# Nanobody mutations against a DUF385 protein

The target is a DUF385 domain-containing protein from Actinomycetota.

Target sequence: MLKVEGDLLRYNMNWLENLGAFGRDPKAKISDLNSVTRHKNPWTTEVLRGIRAPGTGFPFLIMLGTMWHRRGRDFCVVYKRNPVLILEFNGAGFKRWVIPDTRENLEVLKSAKPRVDLPE

Starting nanobody, numbered sequentially along its chain: QVQLVESGGGLVQAGDSLRLSCAASGRTSSIIVMGWFRQAPGKERERVASINLGSGVTDYADSVKGRFTISRDNAKRTLYLQMNTLKPEDTAVYYCAALLGLPELYWGQGTQVTVSS

Here is the predicted structure of the unmutated complex.
Amino acid sequence: MLKVEGDLLRYNMNWLENLGAFGRDPKAKISDLNSVTRHKNPWTTEVLRGIRAPGTGFPFLIMLGTMWHRRGRDFCVVYKRNPVLILEFNGAGFKRWVIPDTRENLEVLKSAKPRVDLPE
Amino acid sequence: QVQLVESGGGLVQAGDSLRLSCAASGRTSSIIVMGWFRQAPGKERERVASINLGSGVTDYADSVKGRFTISRDNAKRTLYLQMNTLKPEDTAVYYCAALLGLPELYWGQGTQVTVSS
């Protein structure tokens, strides 16, 4: 689930995600958020790009953890065929967060008042 | 449909070693990741270590890296946590966890580890 911590966004991993992602909660400045897009099918090369790092993956069921791409690292949380949001960042750290498209995550994004348009 | 039973907890002194075991039963062929969590009094449950059962790759929380080792036996029915150089701050209930690909998370009942100074 997304959280706002001062001027930072954090993806606060639940216990399932902590077990399976083989990494830490990502953090980024809200001011570094460059775009947010919705993707109804997460099992595409646009959404899940590059090579999987250590983590959890099984096609069409789950993808947890880091993916390495020539344009940067992506943090991925994908369950089944559920839609995702792609948050793109400028700056150090993950280039993209691929996270569940939930009302809760979208409400947290709206509360952060980012400089970018958000999906409805 | 997966049952996890931890054992091996107890009272030890700082600097001691302890090995926890987790016996898995049921639909164990569906488990893709296993790990250990711990919960100290008044604190949130935290991940200690993970192991991918297919690849054998491991990951550890910073607080235990270099001191704890997650492993499993060749039959893939028992998960272990070797805890070396124990500290009072390692005092917690330790839980075995299993992640199945239908994203389901299963827990054991927990085993108490108490490290006295």

All structures and binding changes here are computed predictions, unconfirmed by measurement.

## 1. V33A+S50L

Q: What does V33A+S50L, in CDR1 and CDR2, do to the starting design, our first template?

A: The mutant is predicted to bind far more weakly, with no reliable pose. In the template, both residues rest against target L19 and F22; V33 also touches T56, and S50 hydrogen-bonds to L19's backbone. Alanine shrinks one side chain and leucine removes the other's hydroxyl, so either could be responsible.

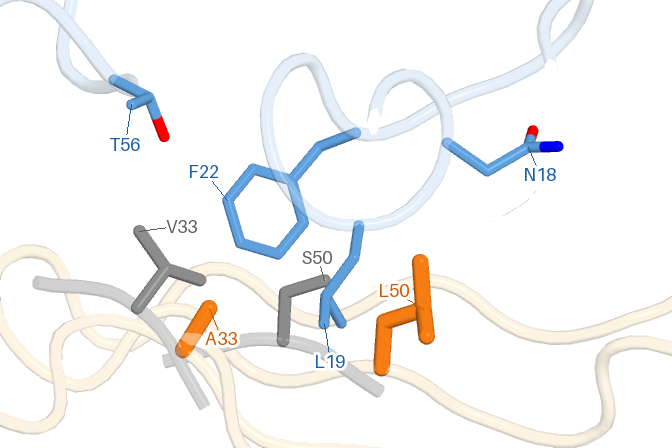
V33A+S50L near target N18, L19, F22 and T56, with old side chains gray, new ones orange and target residues blue. Throughout, dashed lines are the polar contacts of just the one model drawn; some don't hold up in repeat predictions, and the text doesn't count them.

## 2. L99Q+P103G

Q: How does CDR3 respond to L99Q+P103G?

A: Predicted binding is much weaker, and the pose is uncertain. L99 lies against target L16 and I62, and P103 against I62 and Y79. Polar glutamine and flexible glycine probably cover this hydrophobic patch poorly.

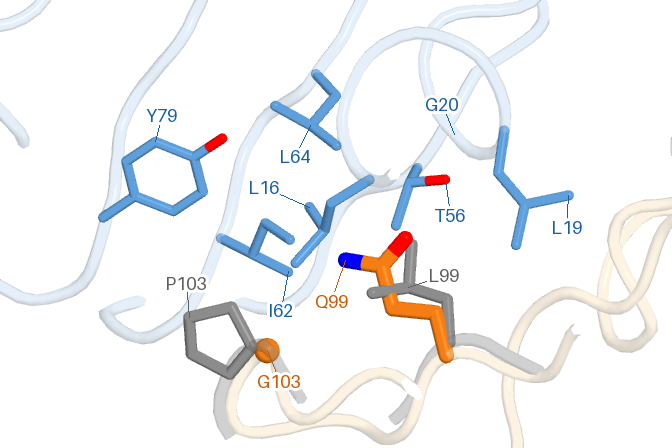
L99Q+P103G overlaid on the template's pose, near target L16, I62 and Y79.

## 3. D59Q

Q: What follows from D59Q in CDR2?

A: This mutant is predicted to bind more weakly. Glutamine keeps the contact with target F22 but trades a salt bridge to R24 for hydrogen bonds to the backbone of N18, L19 and G23. Aspartate's length or charge may suit this loop better.

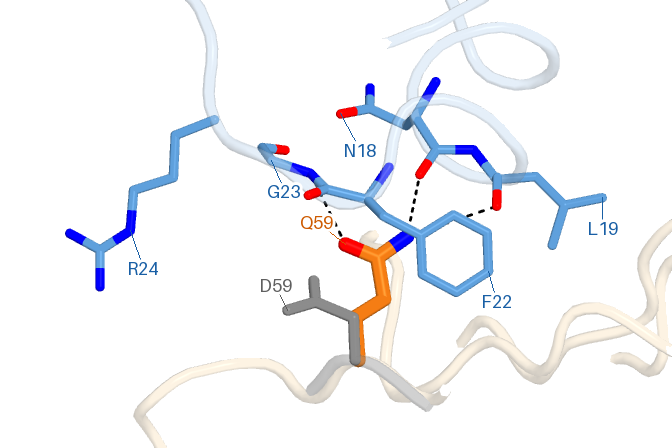
D59Q beside target N18, L19, F22, G23 and R24.

## 4. V33N+E104D

Q: What happens with V33N+E104D, in CDR1 and CDR3?

A: The pair is predicted to bind more weakly. N33 hydrogen-bonds to target T56 and the L19 backbone but gives up F22. Binder D59 gains a bond to the target's G23 backbone, while binder S50 loses its hold on L19, possibly a costly exchange. Binder residue 104 only grazed target L16 and now makes no lasting contact.

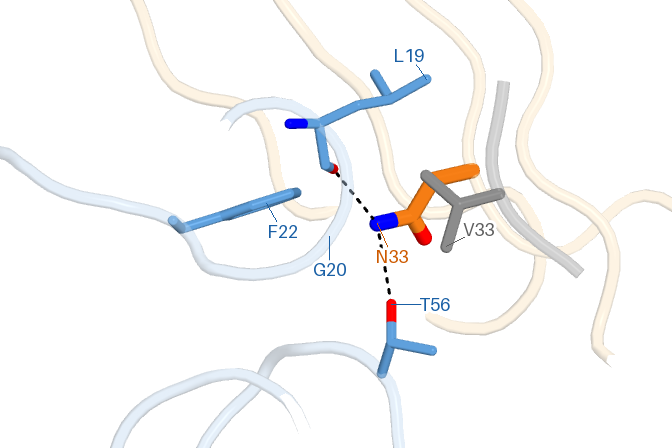
V33N among target L19, G20, F22 and T56.

## 5. P103L

Q: How does P103L fare in CDR3?

A: Weaker binding is predicted. Leucine keeps target I62 and Y79 and adds L61, but binder I32 leaves target T56. Proline's rigid ring may help shape the loop in a way extra hydrophobic surface cannot replace.

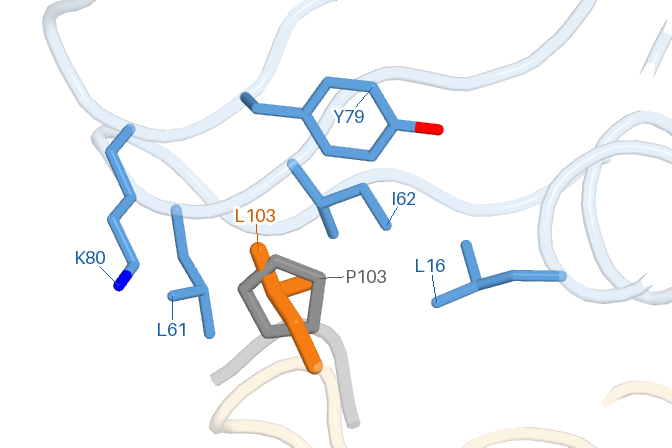
P103L near target L61, I62 and Y79.

## 6. G35I+D59G

Q: What is the effect of G35I+D59G, in CDR1 and CDR2?

A: The mutant is predicted to bind much more weakly, and no dependable pose emerges. G35 just brushes target L19, perhaps leaving little room for isoleucine. D59G removes the side chain that meets target F22 and R24.

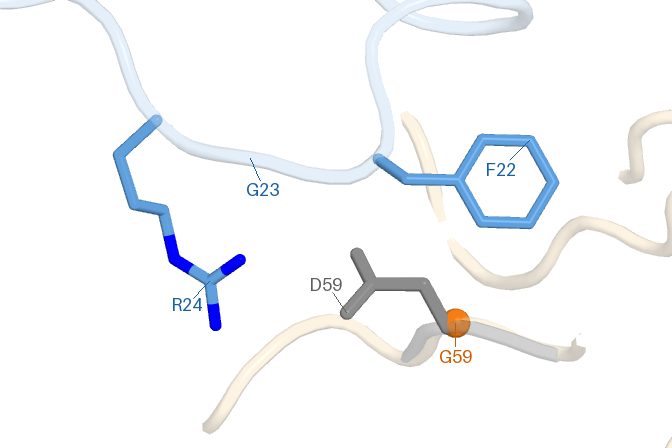
D59G overlaid on the template's pose, beside target F22, G23 and R24.

## 7. V57R+G101R

Q: What comes of V57R+G101R, in CDR2 and CDR3?

A: The mutant is predicted to bind more tightly and becomes the template. G101 hardly reached target L61 and I62, whereas R101 lies against F58 and L61, plausibly using its long hydrocarbon stem. R57 sits more loosely on target F22 and P54 than valine did. The contacts point toward R101, but neither mutation is tested alone.

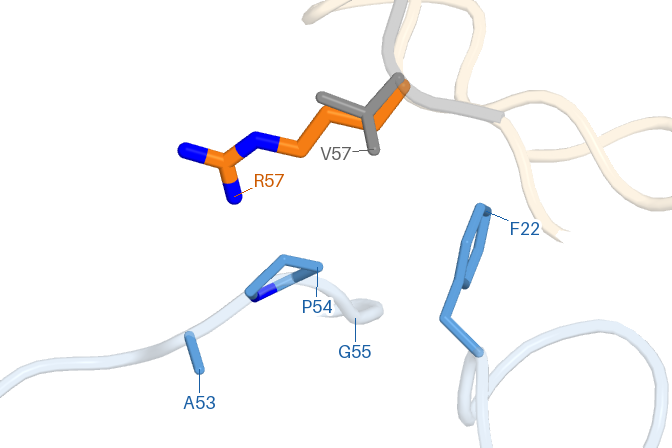
V57R near target F22, A53, P54 and G55.

## 8. P103I

Q: How does the template respond to P103I in CDR3?

A: It is predicted to bind more weakly. Isoleucine retains target I62 and Y79 and reaches K80, while binder L99 slips off I62. As with leucine, a gain here accompanies a loss elsewhere, suggesting that proline helps position other binder residues.

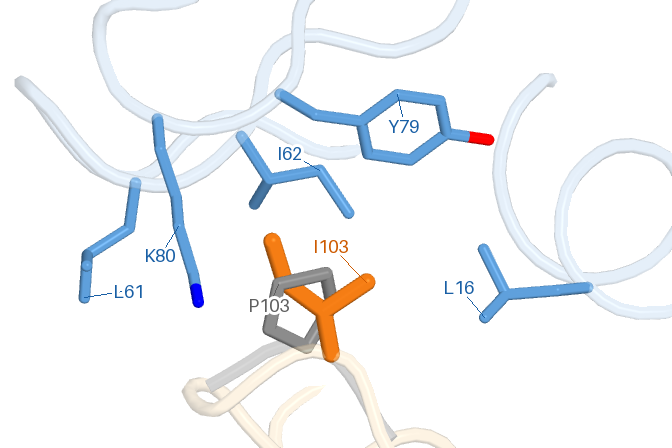
P103I near target I62, Y79 and K80.

## 9. I32L

Q: What does I32L do in CDR1?

A: This mutant is predicted to bind more tightly and is the new template. Leucine keeps target T56 and also reaches F58, while binder L99 gains contact with T56. Leucine branches farther from the backbone than isoleucine, a shape that seems to fit this strand better.

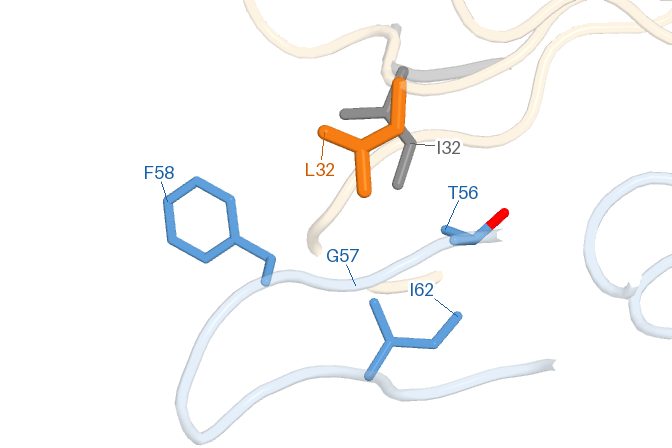
I32L beside target T56, G57, F58 and I62.

## 10. M34Y+R57W

Q: How does M34Y+R57W, in CDR1 and CDR2, compare?

A: Predicted binding is about the same, so the template stays. R57 rests on target P54 in the template, and tryptophan adds F22. Binder residue 34 only skims target L19 in either form, while binder L99 gains contact with it. These additions bring no evident net benefit.

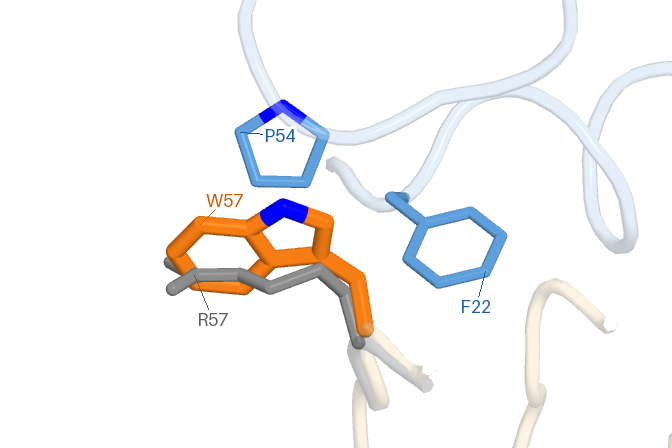
R57W beside target F22 and P54.

## 11. D59S+A97I

Q: What results from D59S+A97I, in CDR2 and CDR3?

A: The pair is predicted to bind far more weakly, without a trustworthy pose. In this template D59 touches target F22 but lacks the R24 salt bridge, so losing that bridge cannot be the explanation. Serine may cover F22 less well, or isoleucine may crowd target L19, which A97 just grazes.

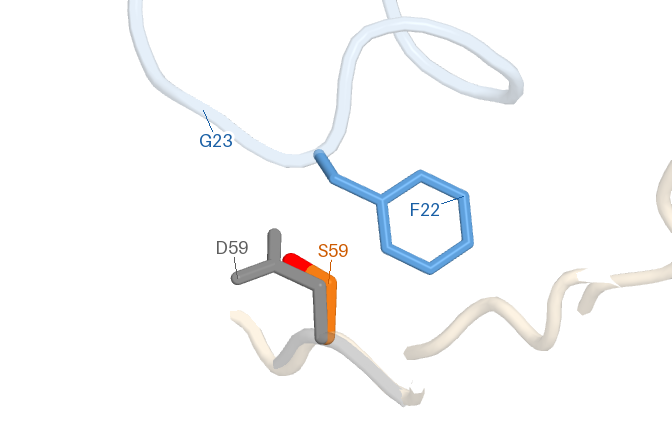
D59S overlaid on the template's pose, near target F22 and G23.

## 12. S50G+L102F

Q: How does S50G+L102F, in CDR2 and CDR3, turn out?

A: Much weaker binding is predicted, with the pose unresolved. Glycine removes the serine side chain that bonds to the target's L19 backbone and touches L19 and F22. That is a plausible cause, though added bulk at binder 102, previously in light contact with target L61 and K80, could contribute.

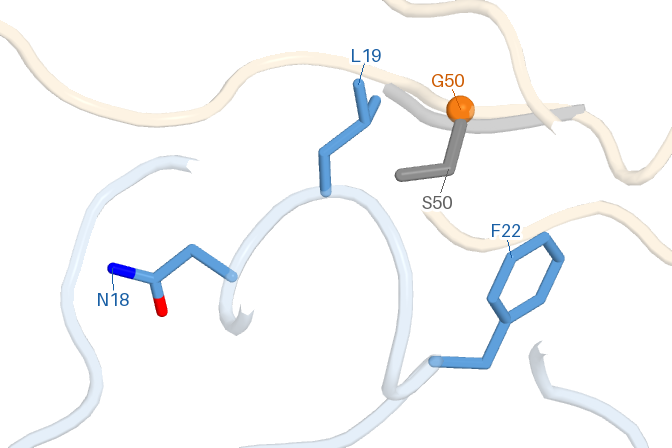
S50G overlaid on the template's pose, near target N18, L19 and F22.

## 13. L99Y+R101I

Q: What does L99Y+R101I do in CDR3?

A: The mutant is predicted to bind far more weakly and has no convincing pose. L99 nestles among target L16, T56 and I62, where tyrosine may be too large or polar. Isoleucine may also lack R101's reach to target F58 and L61.

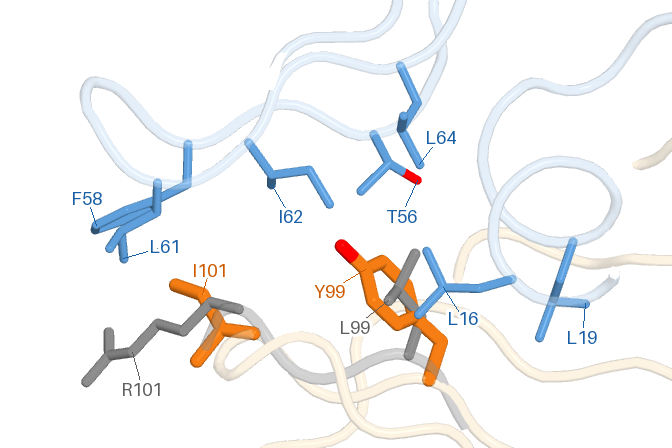
L99Y+R101I near target L16, T56, F58, L61 and I62.

## 14. V33T+L100T

Q: What happens with V33T+L100T, in CDR1 and CDR3?

A: The mutant is predicted to bind more tightly and takes over as template. T33 keeps target L19, releases F22 and hydrogen-bonds to T56. Binder D59 gains a bond to the target's G23 backbone, while binder R45 loses its backbone bond to target W15.

Asparagine at 33 also bonded to T56, so threonine's valine-like size may matter too: binder S50 stays on target L19 here. Binder residue 100 has no lasting target contact before or after, but an indirect contribution remains possible.

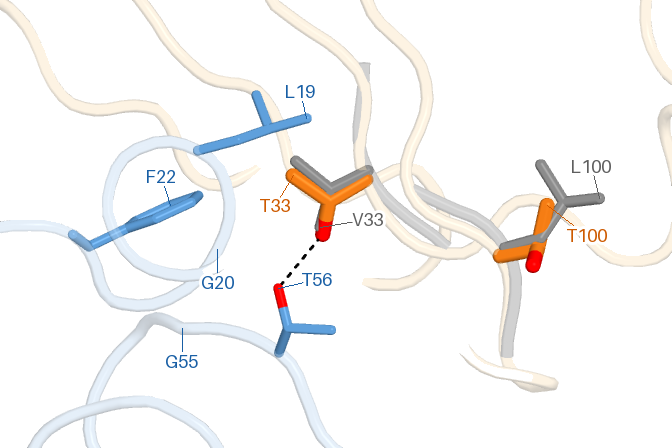
V33T+L100T, with target L19, G20, F22, G55 and T56.

## 15. T33I+T58Y

Q: How does T33I+T58Y, in CDR1 and CDR2, fare?

A: It is predicted to bind much more weakly. I33 regains target F22 but cannot hydrogen-bond to T56, and binder S50 loses its hold on target L19, perhaps through crowding. At target N18, binder R47 gains a hydrogen bond and binder F37 loses contact. Binder residue 58 only brushes target F22 either way.

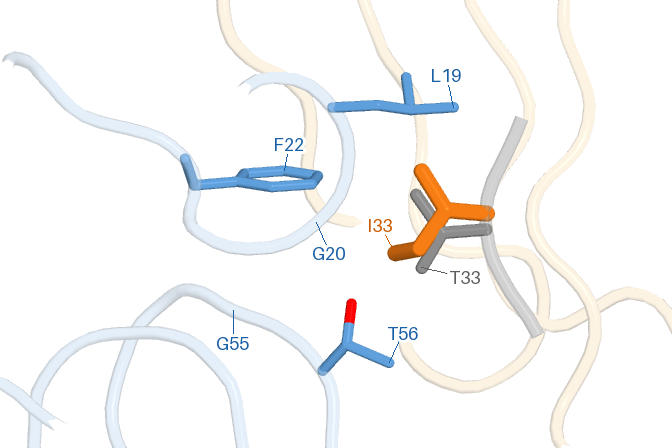
T33I among target L19, F22 and T56.

## 16. T58K+L105Y

Q: What is the effect of T58K+L105Y, in CDR2 and CDR3?

A: Far weaker binding is predicted. Y105 lies against target W15 and L16 just as leucine did, and binder residue 58 still only skims target F22. Binder S50 stops packing against target L19, but the contacts do not explain so large a drop.

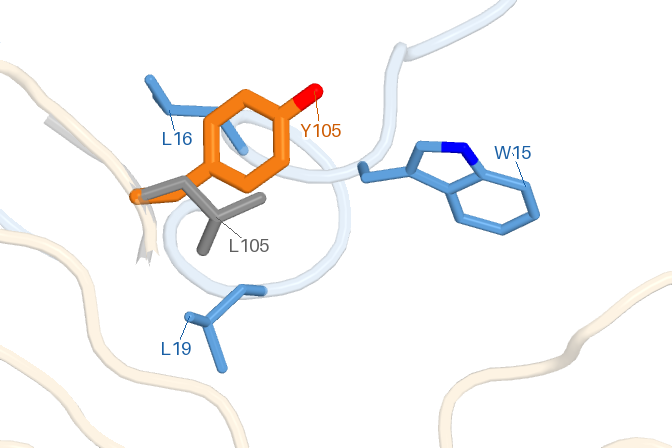
L105Y beside target W15, L16 and L19.

## The final design

The best design is mutant 14, carrying I32L+V33T+V57R+L100T+G101R. It is predicted to bind far more tightly than the starting nanobody, with a confidently modelled interface.

Final sequence: QVQLVESGGGLVQAGDSLRLSCAASGRTSSILTMGWFRQAPGKERERVASINLGSGRTDYADSVKGRFTISRDNAKRTLYLQMNTLKPEDTAVYYCAALTRLPELYWGQGTQVTVSS

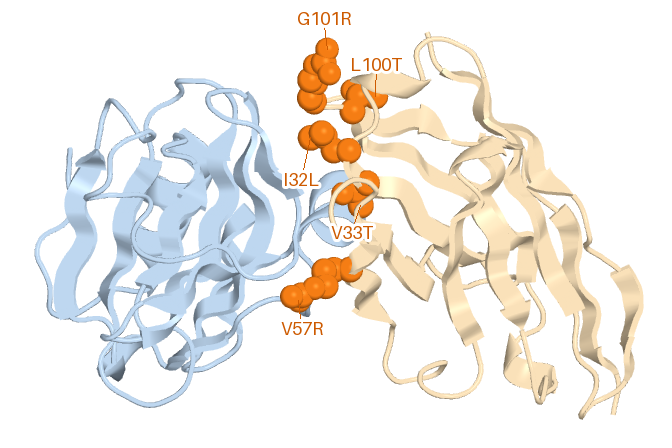
The final complex, with the target pale blue, the binder pale orange and side chains that differ from the start as orange spheres.

## What the predictions favor

The target's helix at W15, L16 and L19 calls for hydrophobic cover, supplied by binder F37, L99, L105 and W107. Its strand residues T56, F58, L61, I62 and Y79 meet binder L32, L99, R101 and P103. The predictions favor leucine at 32 and proline at 103, and are consistent with a long side chain at 101.

Around target L19, F22 and T56, they favor compact polar residues: binder T33 bonding to T56, S50 to the L19 backbone, and D59 resting on F22. Binder R47 and N52 bond to the backbone at target N18 and G55, and binder D62 pairs with target R24.

They argue against replacing binder D59 or P103, each of which lost predicted affinity when mutated alone. Replacing S50, L99 or T58, or enlarging G35 or A97, also looks risky, although that evidence comes from paired mutations. Above all, they discourage adding a contact at the expense of an established one, especially binder S50's hold on target L19.